# Replacements in an antibody Fv against ZapA

Our target was cell division protein ZapA from Alicyclobacillus: MDNKSVNRVKVVIHGIEYTLRGTSSEQHIQEVARMVDRCMAEIAATASYMDERRVAVLAALNLAEQLHQLQREYQELVNLLEEQTGGTSQS

The starting Fv, numbered sequentially along each chain (H: heavy, L: light, ZapA unprefixed), was: VH: QVQLQQPGAELVKPGASVKVSCKASGYISSYATLYWVKQRPGQGLEWIGRISTDEGVTNYNQKFKGKATLTVDKSSSTAYMQLSSLTSEDSAVYYCAIKDLLRLRGSDYWGQGTSVTVSS VL: DIVMTQSQKFMSTSVGDRVSVTCKASQNVRFFVAWYQQKPGQSPKALIYSADIRYSGVPDRFTGSGSGTDFTLTISNVQSEDLAEYFCQQISPSSITFGAGTKLELK

Computed backbone of the complex, before any changes:
């Protein structure tokens, strides 16, 4: 059974090559890697004295911040739609 | 929210030095970088250098090495840029700005600029 | 040094139009390009970093694009408050340089 073929995608993140495996498209895997790589690169360009571990932690914190904000916005939208469609009322 | 206060103007003589201050108010994270930009009329923007706010680590544009010296006084939350051996080419508006590395998508905070005039 | 060239110094447009400000790097800078807006008598304001990422609070009508050597800031649905000068900036380990700027004027 091959409903979800496994892709093997080579990416470079902050100068190091990784082989990523998953059922997502190659394009998706490349985009996720690029998001991390770009975030790390921006931090390293701004704070060139900083070691790579700290650069990686700051990148993770920045991406987590973006995720958290998106989750808040999603919940606000869900709440608004429930109010407009009577989410607390029987449909 | 960070606010950066700079003096409005400095009038100096050729050959002298000037020390431009940039005082921060509000919260500055341990992972912030303060940087300076020069703008001469009609010539756009030039990056001068940057300094980490907690460790004082500097990185200079090669063009400004020997011209600019960046320091931070953490007790007063004030950054300084000293310009030495002033010439008419140093007459410009100088901005300080701060970037918080914990929130890359947050806009930089900018001072209003200091107009340095070198006049004999 | 890496030279950032903004070939048009002035551009005229009308409210509601779409305008594109271009910037060409003298060598490959990957995605390390930012865009700044500066209104007369004001300090610069950062709009875009990493070629296409908007800073928080920047209106959706500002879009960055490009990679390598060719970069574009597109302003859709131009508003009167968009009257300003726009600068591209590159960041590399050896230098940080700005383009000379493009002034956007309303007709």
């Amino acid at each position: 059974m091959d409903n979800k073929s496994v892709n093997r995608v080579k990416v470079v993140i902050h100068g190091i090559e990784y082989t990523l495996r998953g059922t997502s498209s190659e394009q998706h895997i490349q985009e996720v890697a690029r998001m991390v790589d770009r975030c790390m690169a921006e931090i390293a360009a701004t704070a060139s004295y900083m070691d790579e571990r700290r650069v990686a932690v700051l990148a993770a914190l920045n991406l987590a911040e973006q995720l958290h904000q998106l989750q808040r916005e999603y919940q606000e939208l869900v709440n608004l739609l429930e109010e407009q469609t009577g989410g607390t009322s029987q449909s | 929210q960070v606010q950066l206060q700079q003096p409005g103007a400095e009038l100096v003589k050729p050959g002298a030095s000037v020390k431009v201050s940039c005082k921060a108010s509000g919260y500055i994270s341990s992972y912030a970088t303060l940087y300076w930009v020069k703008q001469r009329p009609g010539q756009g923007l030039e990056w001068i250098g940057r300094i980490s706010t907690d460790e004082g680590v500097t990185n200079y544009n090669q063009k400004f090495k020997g011209k600019a010296t960046l320091t931070v006084d953490k007790s007063s939350s004030t950054a300084y840029m000293q310009l030495s051996s002033l010439t008419s080419e140093d007459s410009a508006v100088y901005y300080c700005a701060i970037k918080d590395l914990l929130r890359l998508r947050g806009s930089d905070y900018w001072g209003q600029g200091t107009s340095v005039t070198v006049s004999s | 040094d890496i030279v950032m060239t903004q070939s048009q110094k002035f551009m005229s447009t009308s409210v509601g139009d779409r305008v594109s400000v271009t910037c060409k790097a003298s060598q490959n800078v990957r995605f390390f390009v930012a865009w700044y807006q500066q209104k007369p008598g004001q300090s610069p304001k950062a709009l875009i970093y990493s070629a296409d990422i908007r800073y928080s609070g920047v209106p959706d009508r500002f879009t960055g694009s490009g990679s390598g050597t060719d970069f574009t800031l597109t302003i859709s649905n131009v508003q009167s408050e968009d009257l300003a000068e726009y600068f591209c900036q590159q960041i590399s380990p050896s230098s940080i340089t700005f383009g000379a700027g493009t002034k956007l004027e309303l007709k």

Every structure here was modelled, and every effect on binding was predicted from those models, not measured.

## H:S52W and H:V57M

We began at H:Ser52 and H:Val57, which both rested against ZapA's Tyr49. Replacing them with tryptophan and methionine appeared inconsequential for predicted binding. Both larger side chains still met Tyr49, so extra bulk apparently added little.

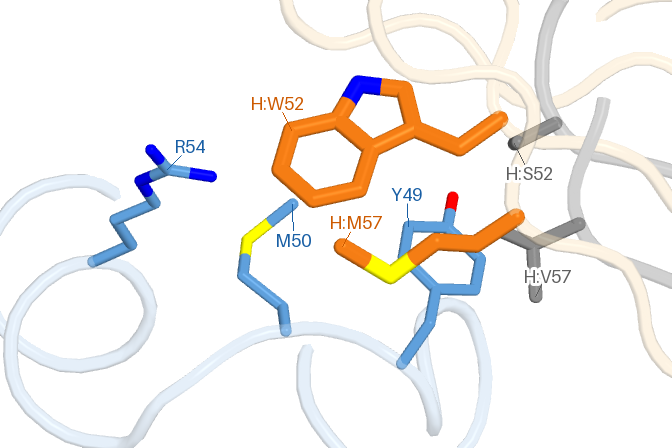
H:S52W and H:V57M are shown near Tyr49, Met50 and Arg54, with old side chains gray, new ones orange and target residues blue. These views use one predicted model apiece and draw its polar contacts as dashes; a bond that most other predictions lack is treated as absent in the text.

## H:L101E and L:R30I

H:Leu101 touched Thr46 and hydrogen-bonded through backbone to Asn62, while L:Arg30 formed a salt bridge with Asp37. Once glutamate and isoleucine were introduced, predicted binding became far weaker. This candidate could not be placed reliably, so contacts could not explain the loss.

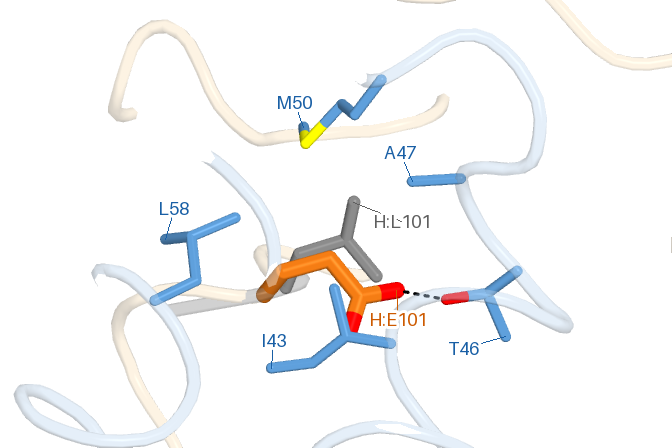
H:L101E is shown among Ile43, Thr46, Ala47, Met50 and Leu58.

## H:R105Y and L:Y49R

H:Arg105 hydrogen-bonded to Gln66, and L:Tyr49 lay against Glu42. Following these replacements, the Fv was expected to bind about as tightly as the running best. The new tyrosine touched Gln66 and the arginine paired with Glu42, perhaps trading one polar interaction for another.

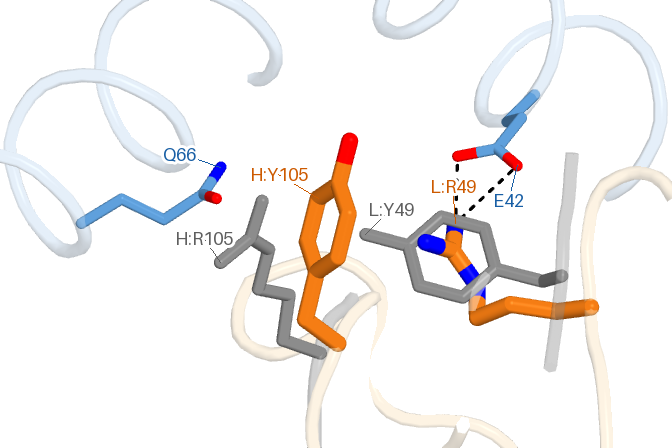
H:R105Y and L:Y49R appear with Glu42 and Gln66.

## H:L104Y and L:S50A

H:Leu104 nestled against Glu42, Ile43 and Asn62, with a backbone hydrogen bond to Asn62; L:Ser50 had one to Arg38. Tyrosine and alanine made a looser binder in the prediction. Alanine kept its bond, but tyrosine lay against Asn62 and Glu65 without one, suggesting that the ring fitted the leucine's niche poorly.

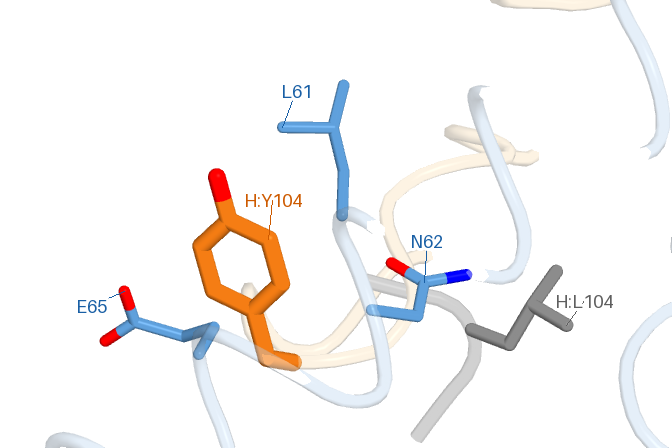
H:L104Y appears near Leu61, Asn62 and Glu65, with the old binder laid onto the new pose.

## H:K99N and H:R105L

H:Lys99 only grazed Glu42 and Thr46, whereas H:Arg105 bonded to Gln66. The bottom line on this pair was poorer predicted binding. The new leucine found no lasting partner, asparagine merely brushed Thr46, and H:Leu104 left Glu42 and Ile43. A new salt bridge from H:Arg103 to Glu42 apparently could not compensate.

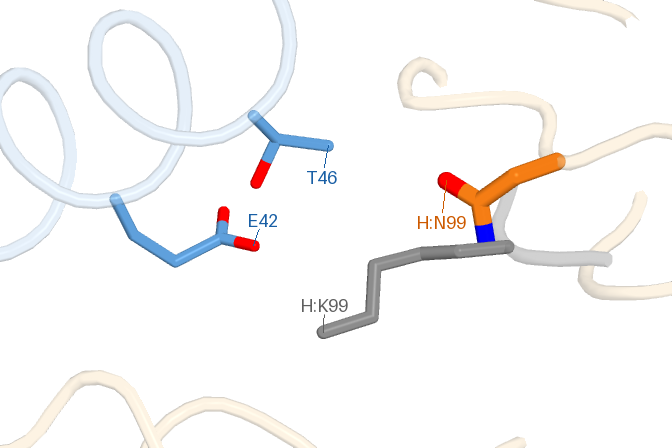
H:K99N is drawn beside Glu42 and Thr46.

## H:L104S and L:F32S

Next, serines replaced H:Leu104, from the niche by Ile43, and L:Phe32, which covered Ala41. Computed affinity was similar to that of the running best. Neither serine engaged the target firmly, and the contacts did not explain why this was tolerated.

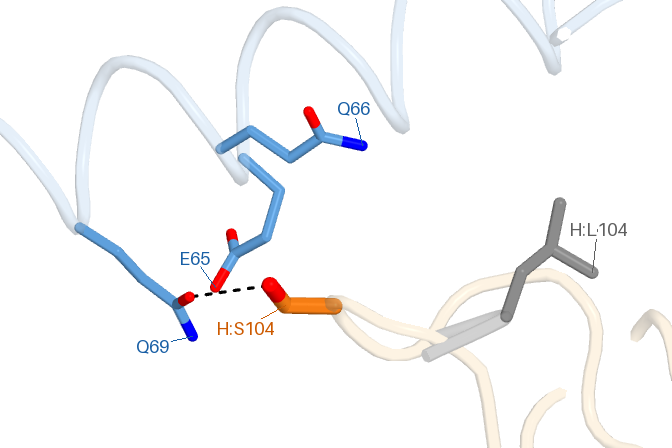
H:L104S appears near Glu65, Gln66 and Gln69, with the old binder laid onto the new pose.

## H:L101E and H:L104S

These two leucines touched Thr46 and the Ile43 niche, respectively. Replacing both appeared detrimental to predicted binding. Glutamate hydrogen-bonded to Thr46 and touched Ala47, while serine only skimmed Asn62 and Glu65. Stripping water from a charge on this largely nonpolar surface may have cost more than the bond repaid.

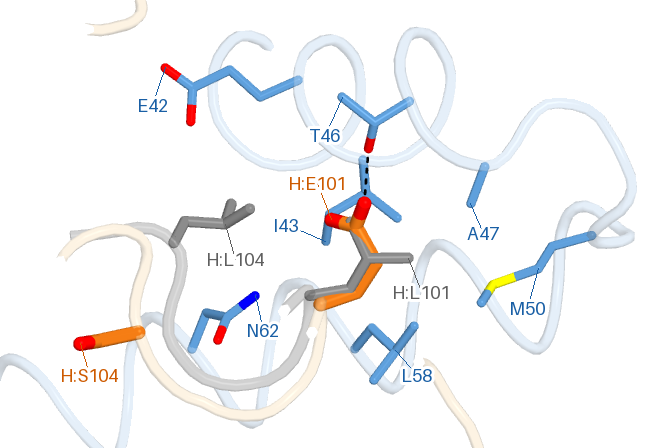
H:L101E and H:L104S are shown with Ile43, Thr46, Ala47, Leu58 and Asn62.

## H:E55M and H:L104D

H:Glu55 formed a salt bridge with Arg54, and H:Leu104 lay against Glu42, Ile43 and Asn62. With methionine and aspartate introduced, the Fv became a weaker binder in the model. No trustworthy pose emerged, so blaming a lost charge pair or repulsion from Glu42 remained conjecture.

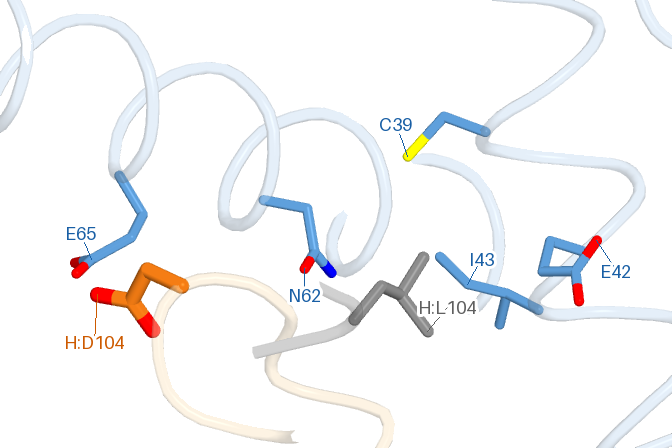
H:L104D appears near Glu42, Ile43 and Asn62, with the candidate laid onto the earlier design's pose.

## H:E55R and H:R103L

H:Glu55 paired with Arg54, while H:Arg103 hardly reached Asn62. After these replacements, the Fv was expected to bind less tightly. Leucine met Glu65, but the new arginine only brushed ZapA's Tyr49. Reversing the charge opposite Arg54 was a plausible cause.

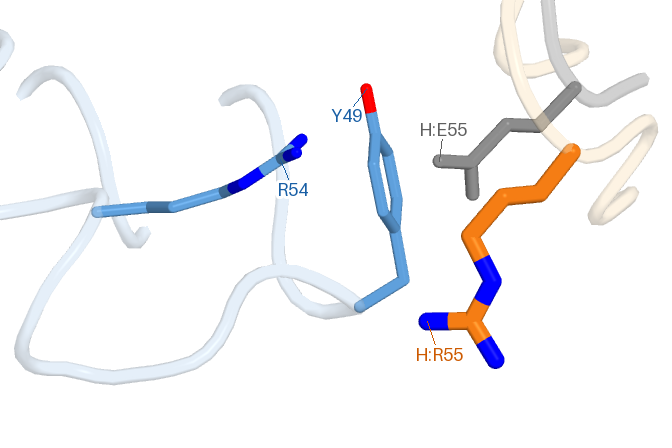
H:E55R is drawn with the target's Tyr49 and Arg54.

## H:Y31F and L:R30G

H:Tyr31 leaned on Leu58, and L:Arg30 paired with Asp37. Phenylalanine and glycine made predicted binding neither tighter nor looser. The ring still met Leu58, while glycine held no stable contact. Both the hydroxyl and this salt bridge therefore seemed dispensable.

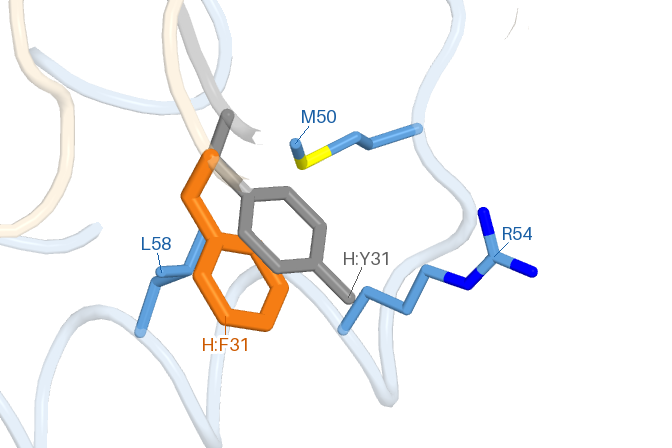
H:Y31F is shown beside Met50, Arg54 and Leu58.

## H:Y31W and L:Y49V

Here two tyrosines changed: H:Tyr31, on Leu58, and L:Tyr49, on Glu42. In sum, predicted binding was essentially unaffected. Tryptophan reached Arg54 as well as Leu58, valine lost Glu42, and H:Arg105 paired with that glutamate. The gains and losses may have cancelled.

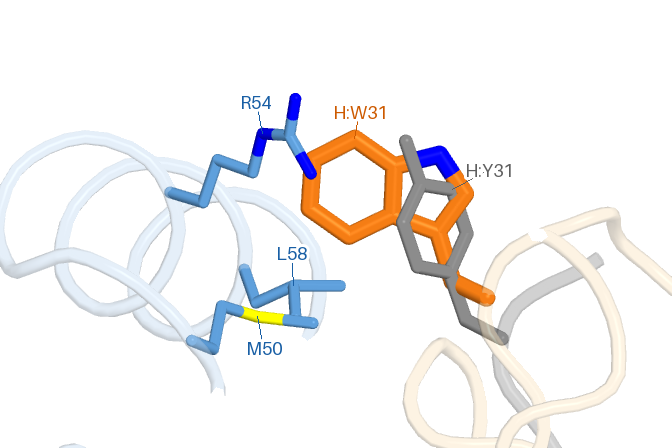
H:Y31W appears with Met50, Arg54 and Leu58.

## H:R103H and H:L104R

H:Arg103 grazed Asn62, and H:Leu104 filled its niche by Ile43. This candidate's computed affinity roughly matched the running best. Histidine hydrogen-bonded to Glu65, while the new arginine paired with Glu42 and kept the backbone bond to Asn62, possibly offsetting the lost packing.

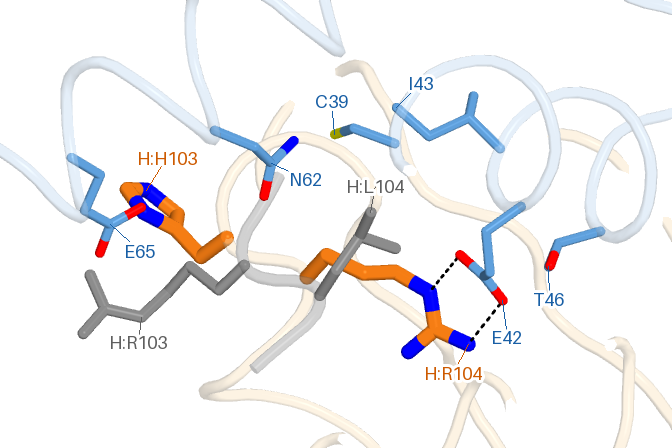
H:R103H and H:L104R are drawn near Glu42, Ile43, Asn62 and Glu65.

## H:R103E and L:S50T

H:Arg103 had only its faint contact with Asn62, while L:Ser50 bonded through backbone to Arg38. Glutamate and threonine appeared harmful to modelled binding. Glutamate remained peripheral, and threonine lost the Arg38 bond. That loss, or added negative charge near an acidic patch, could have been responsible.

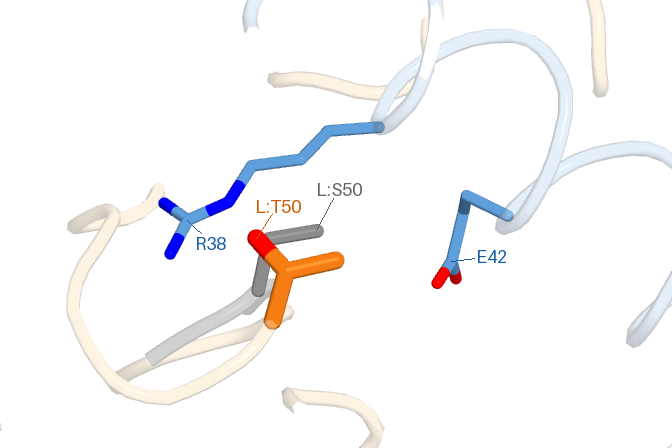
L:S50T is shown with Arg38 and Glu42.

## H:T33V and H:R103N

H:Thr33 sat against Thr46, and H:Arg103 skimmed Asn62. Once valine and asparagine went in, predicted binding became tighter, and this candidate replaced the starting Fv as the running best. Valine only brushed Thr46 and ZapA's Tyr49, and asparagine scarcely met Asn62, so the contacts left the gain unexplained.

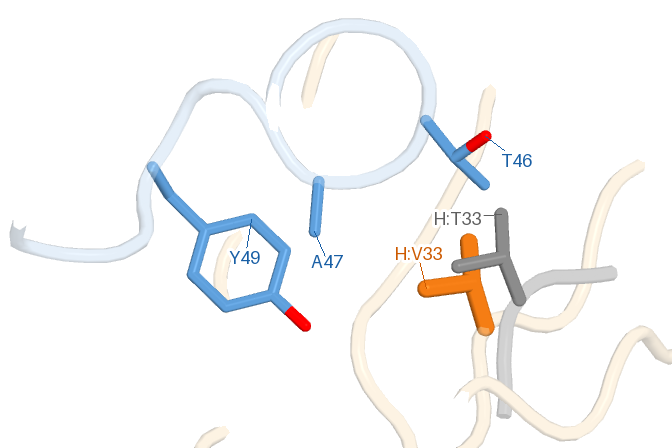
H:T33V appears beside the target's Thr46, Ala47 and Tyr49.

## L:F32L and L:P93A

In that design, L:Phe32 covered Ala41 and Ala45, while L:Pro93 had no consistent partner. Following these replacements, the Fv was expected to bind more tightly, and both joined the running best. Leucine kept both contacts, L:Ala93 stayed unengaged, and H:Arg50 gained a hydrogen bond to Ser48. A subtle change in fit or loop shape may have helped, though neither replacement was tested alone.

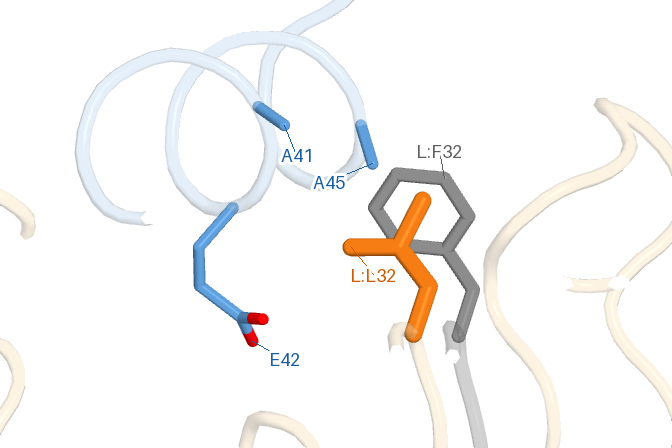
L:F32L is drawn with Ala41, Glu42 and Ala45.

## H:S52A and L:Y49R

H:Ser52 touched ZapA's Tyr49, and L:Tyr49 touched Glu42. Alanine and arginine left the modelled Fv neither tighter nor looser than the running best. Alanine preserved its contact, and arginine added a salt bridge to Glu42. Packing lost at H:Leu104 and H:Arg105 perhaps balanced that gain.

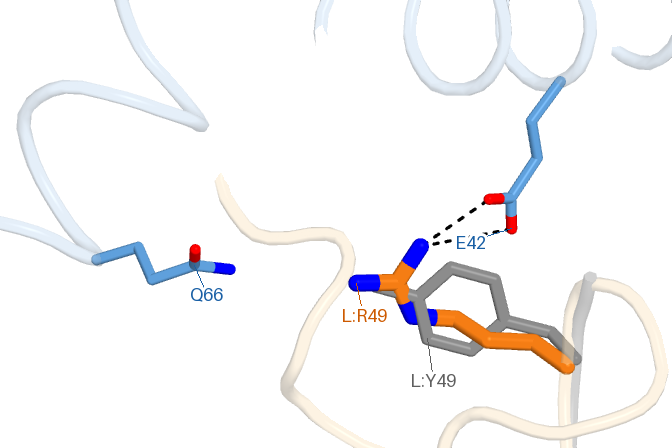
L:Y49R is shown near Glu42 and Gln66.

## H:L104G and L:S50T

H:Leu104 still occupied its niche, and L:Ser50 now bonded to both Arg38 and Glu42. With glycine and threonine, computed affinity was lower than that of the running best. Threonine bonded to Arg38 and touched Glu42, but glycine scarcely reached Asn62, making the vacated niche a likely contributor.

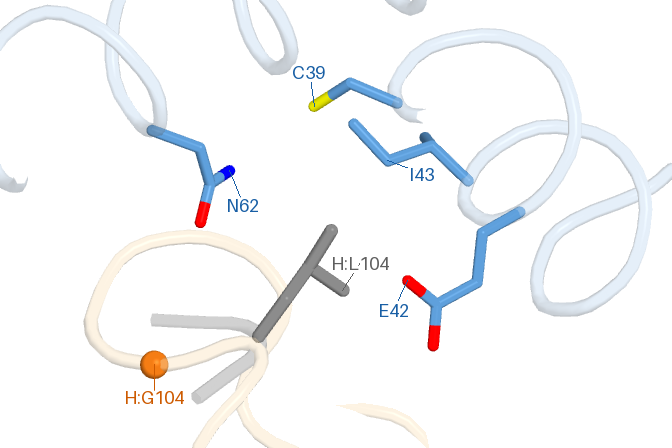
H:L104G appears among Cys39, Glu42, Ile43 and Asn62.

## H:L104G and L:Y49D

H:Leu104 and L:Tyr49 both rested on Glu42. Exchanging them for glycine and aspartate appeared severely detrimental to predicted binding. Glycine kept only the backbone bond to Asn62, and aspartate sat close to Glu42. Since the previous candidate shared the glycine, repulsion between the acids probably deepened the loss.

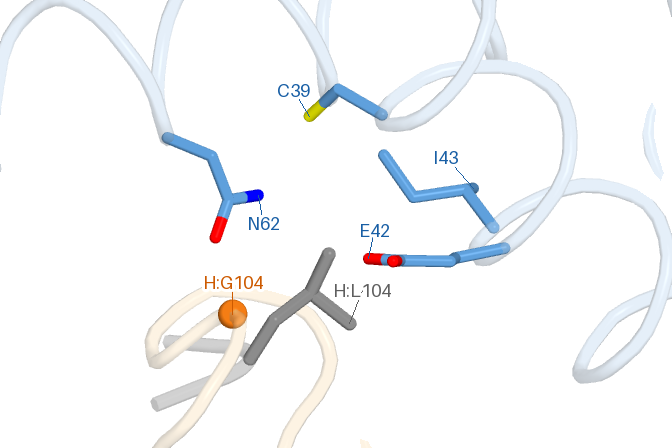
H:L104G is drawn with Cys39, Glu42, Ile43 and Asn62.

## H:T33V, H:R103N, L:F32L and L:P93A together

The overall best carried these four replacements: VH: QVQLQQPGAELVKPGASVKVSCKASGYISSYAVLYWVKQRPGQGLEWIGRISTDEGVTNYNQKFKGKATLTVDKSSSTAYMQLSSLTSEDSAVYYCAIKDLLNLRGSDYWGQGTSVTVSS VL: DIVMTQSQKFMSTSVGDRVSVTCKASQNVRFLVAWYQQKPGQSPKALIYSADIRYSGVPDRFTGSGSGTDFTLTISNVQSEDLAEYFCQQISASSITFGAGTKLELK

It was predicted to bind far better than the start, with moderate confidence in its modelled interface.

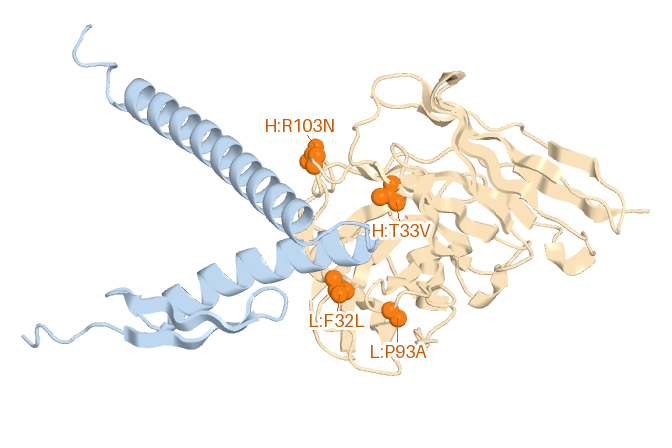
The whole complex shows ZapA in pale blue, the Fv in pale orange and the replaced side chains as orange spheres.

So what did this target want? The predictions favored nonpolar side chains against its helices: H:Leu101, H:Leu102 and an aromatic at H:31 around Leu58, H:Leu104 by Ile43, and L:Phe31, L:Leu32 and L:Ile91 over Ala41 and Ala45. Around them lay backbone bonds to Asn62, hydrogen bonds from H:Arg50 and L:Ser50, and salt bridges from H:Glu55 to Arg54 and L:Asp52 to Arg38, although several of these positions were never varied.

The predicted gains came from pairs of modest, uncharged replacements, mostly at positions with little direct contact. Bigger rings and new salt bridges to Glu42 brought no net benefit. The predictions argued against acids at H:101, H:103, H:104 and L:49, threonine at L:50, and giving up H:Glu55, with the caution that each came alongside another change. At H:104, arginine and serine were each tolerated in one pairing, but leucine remained the safest predicted choice.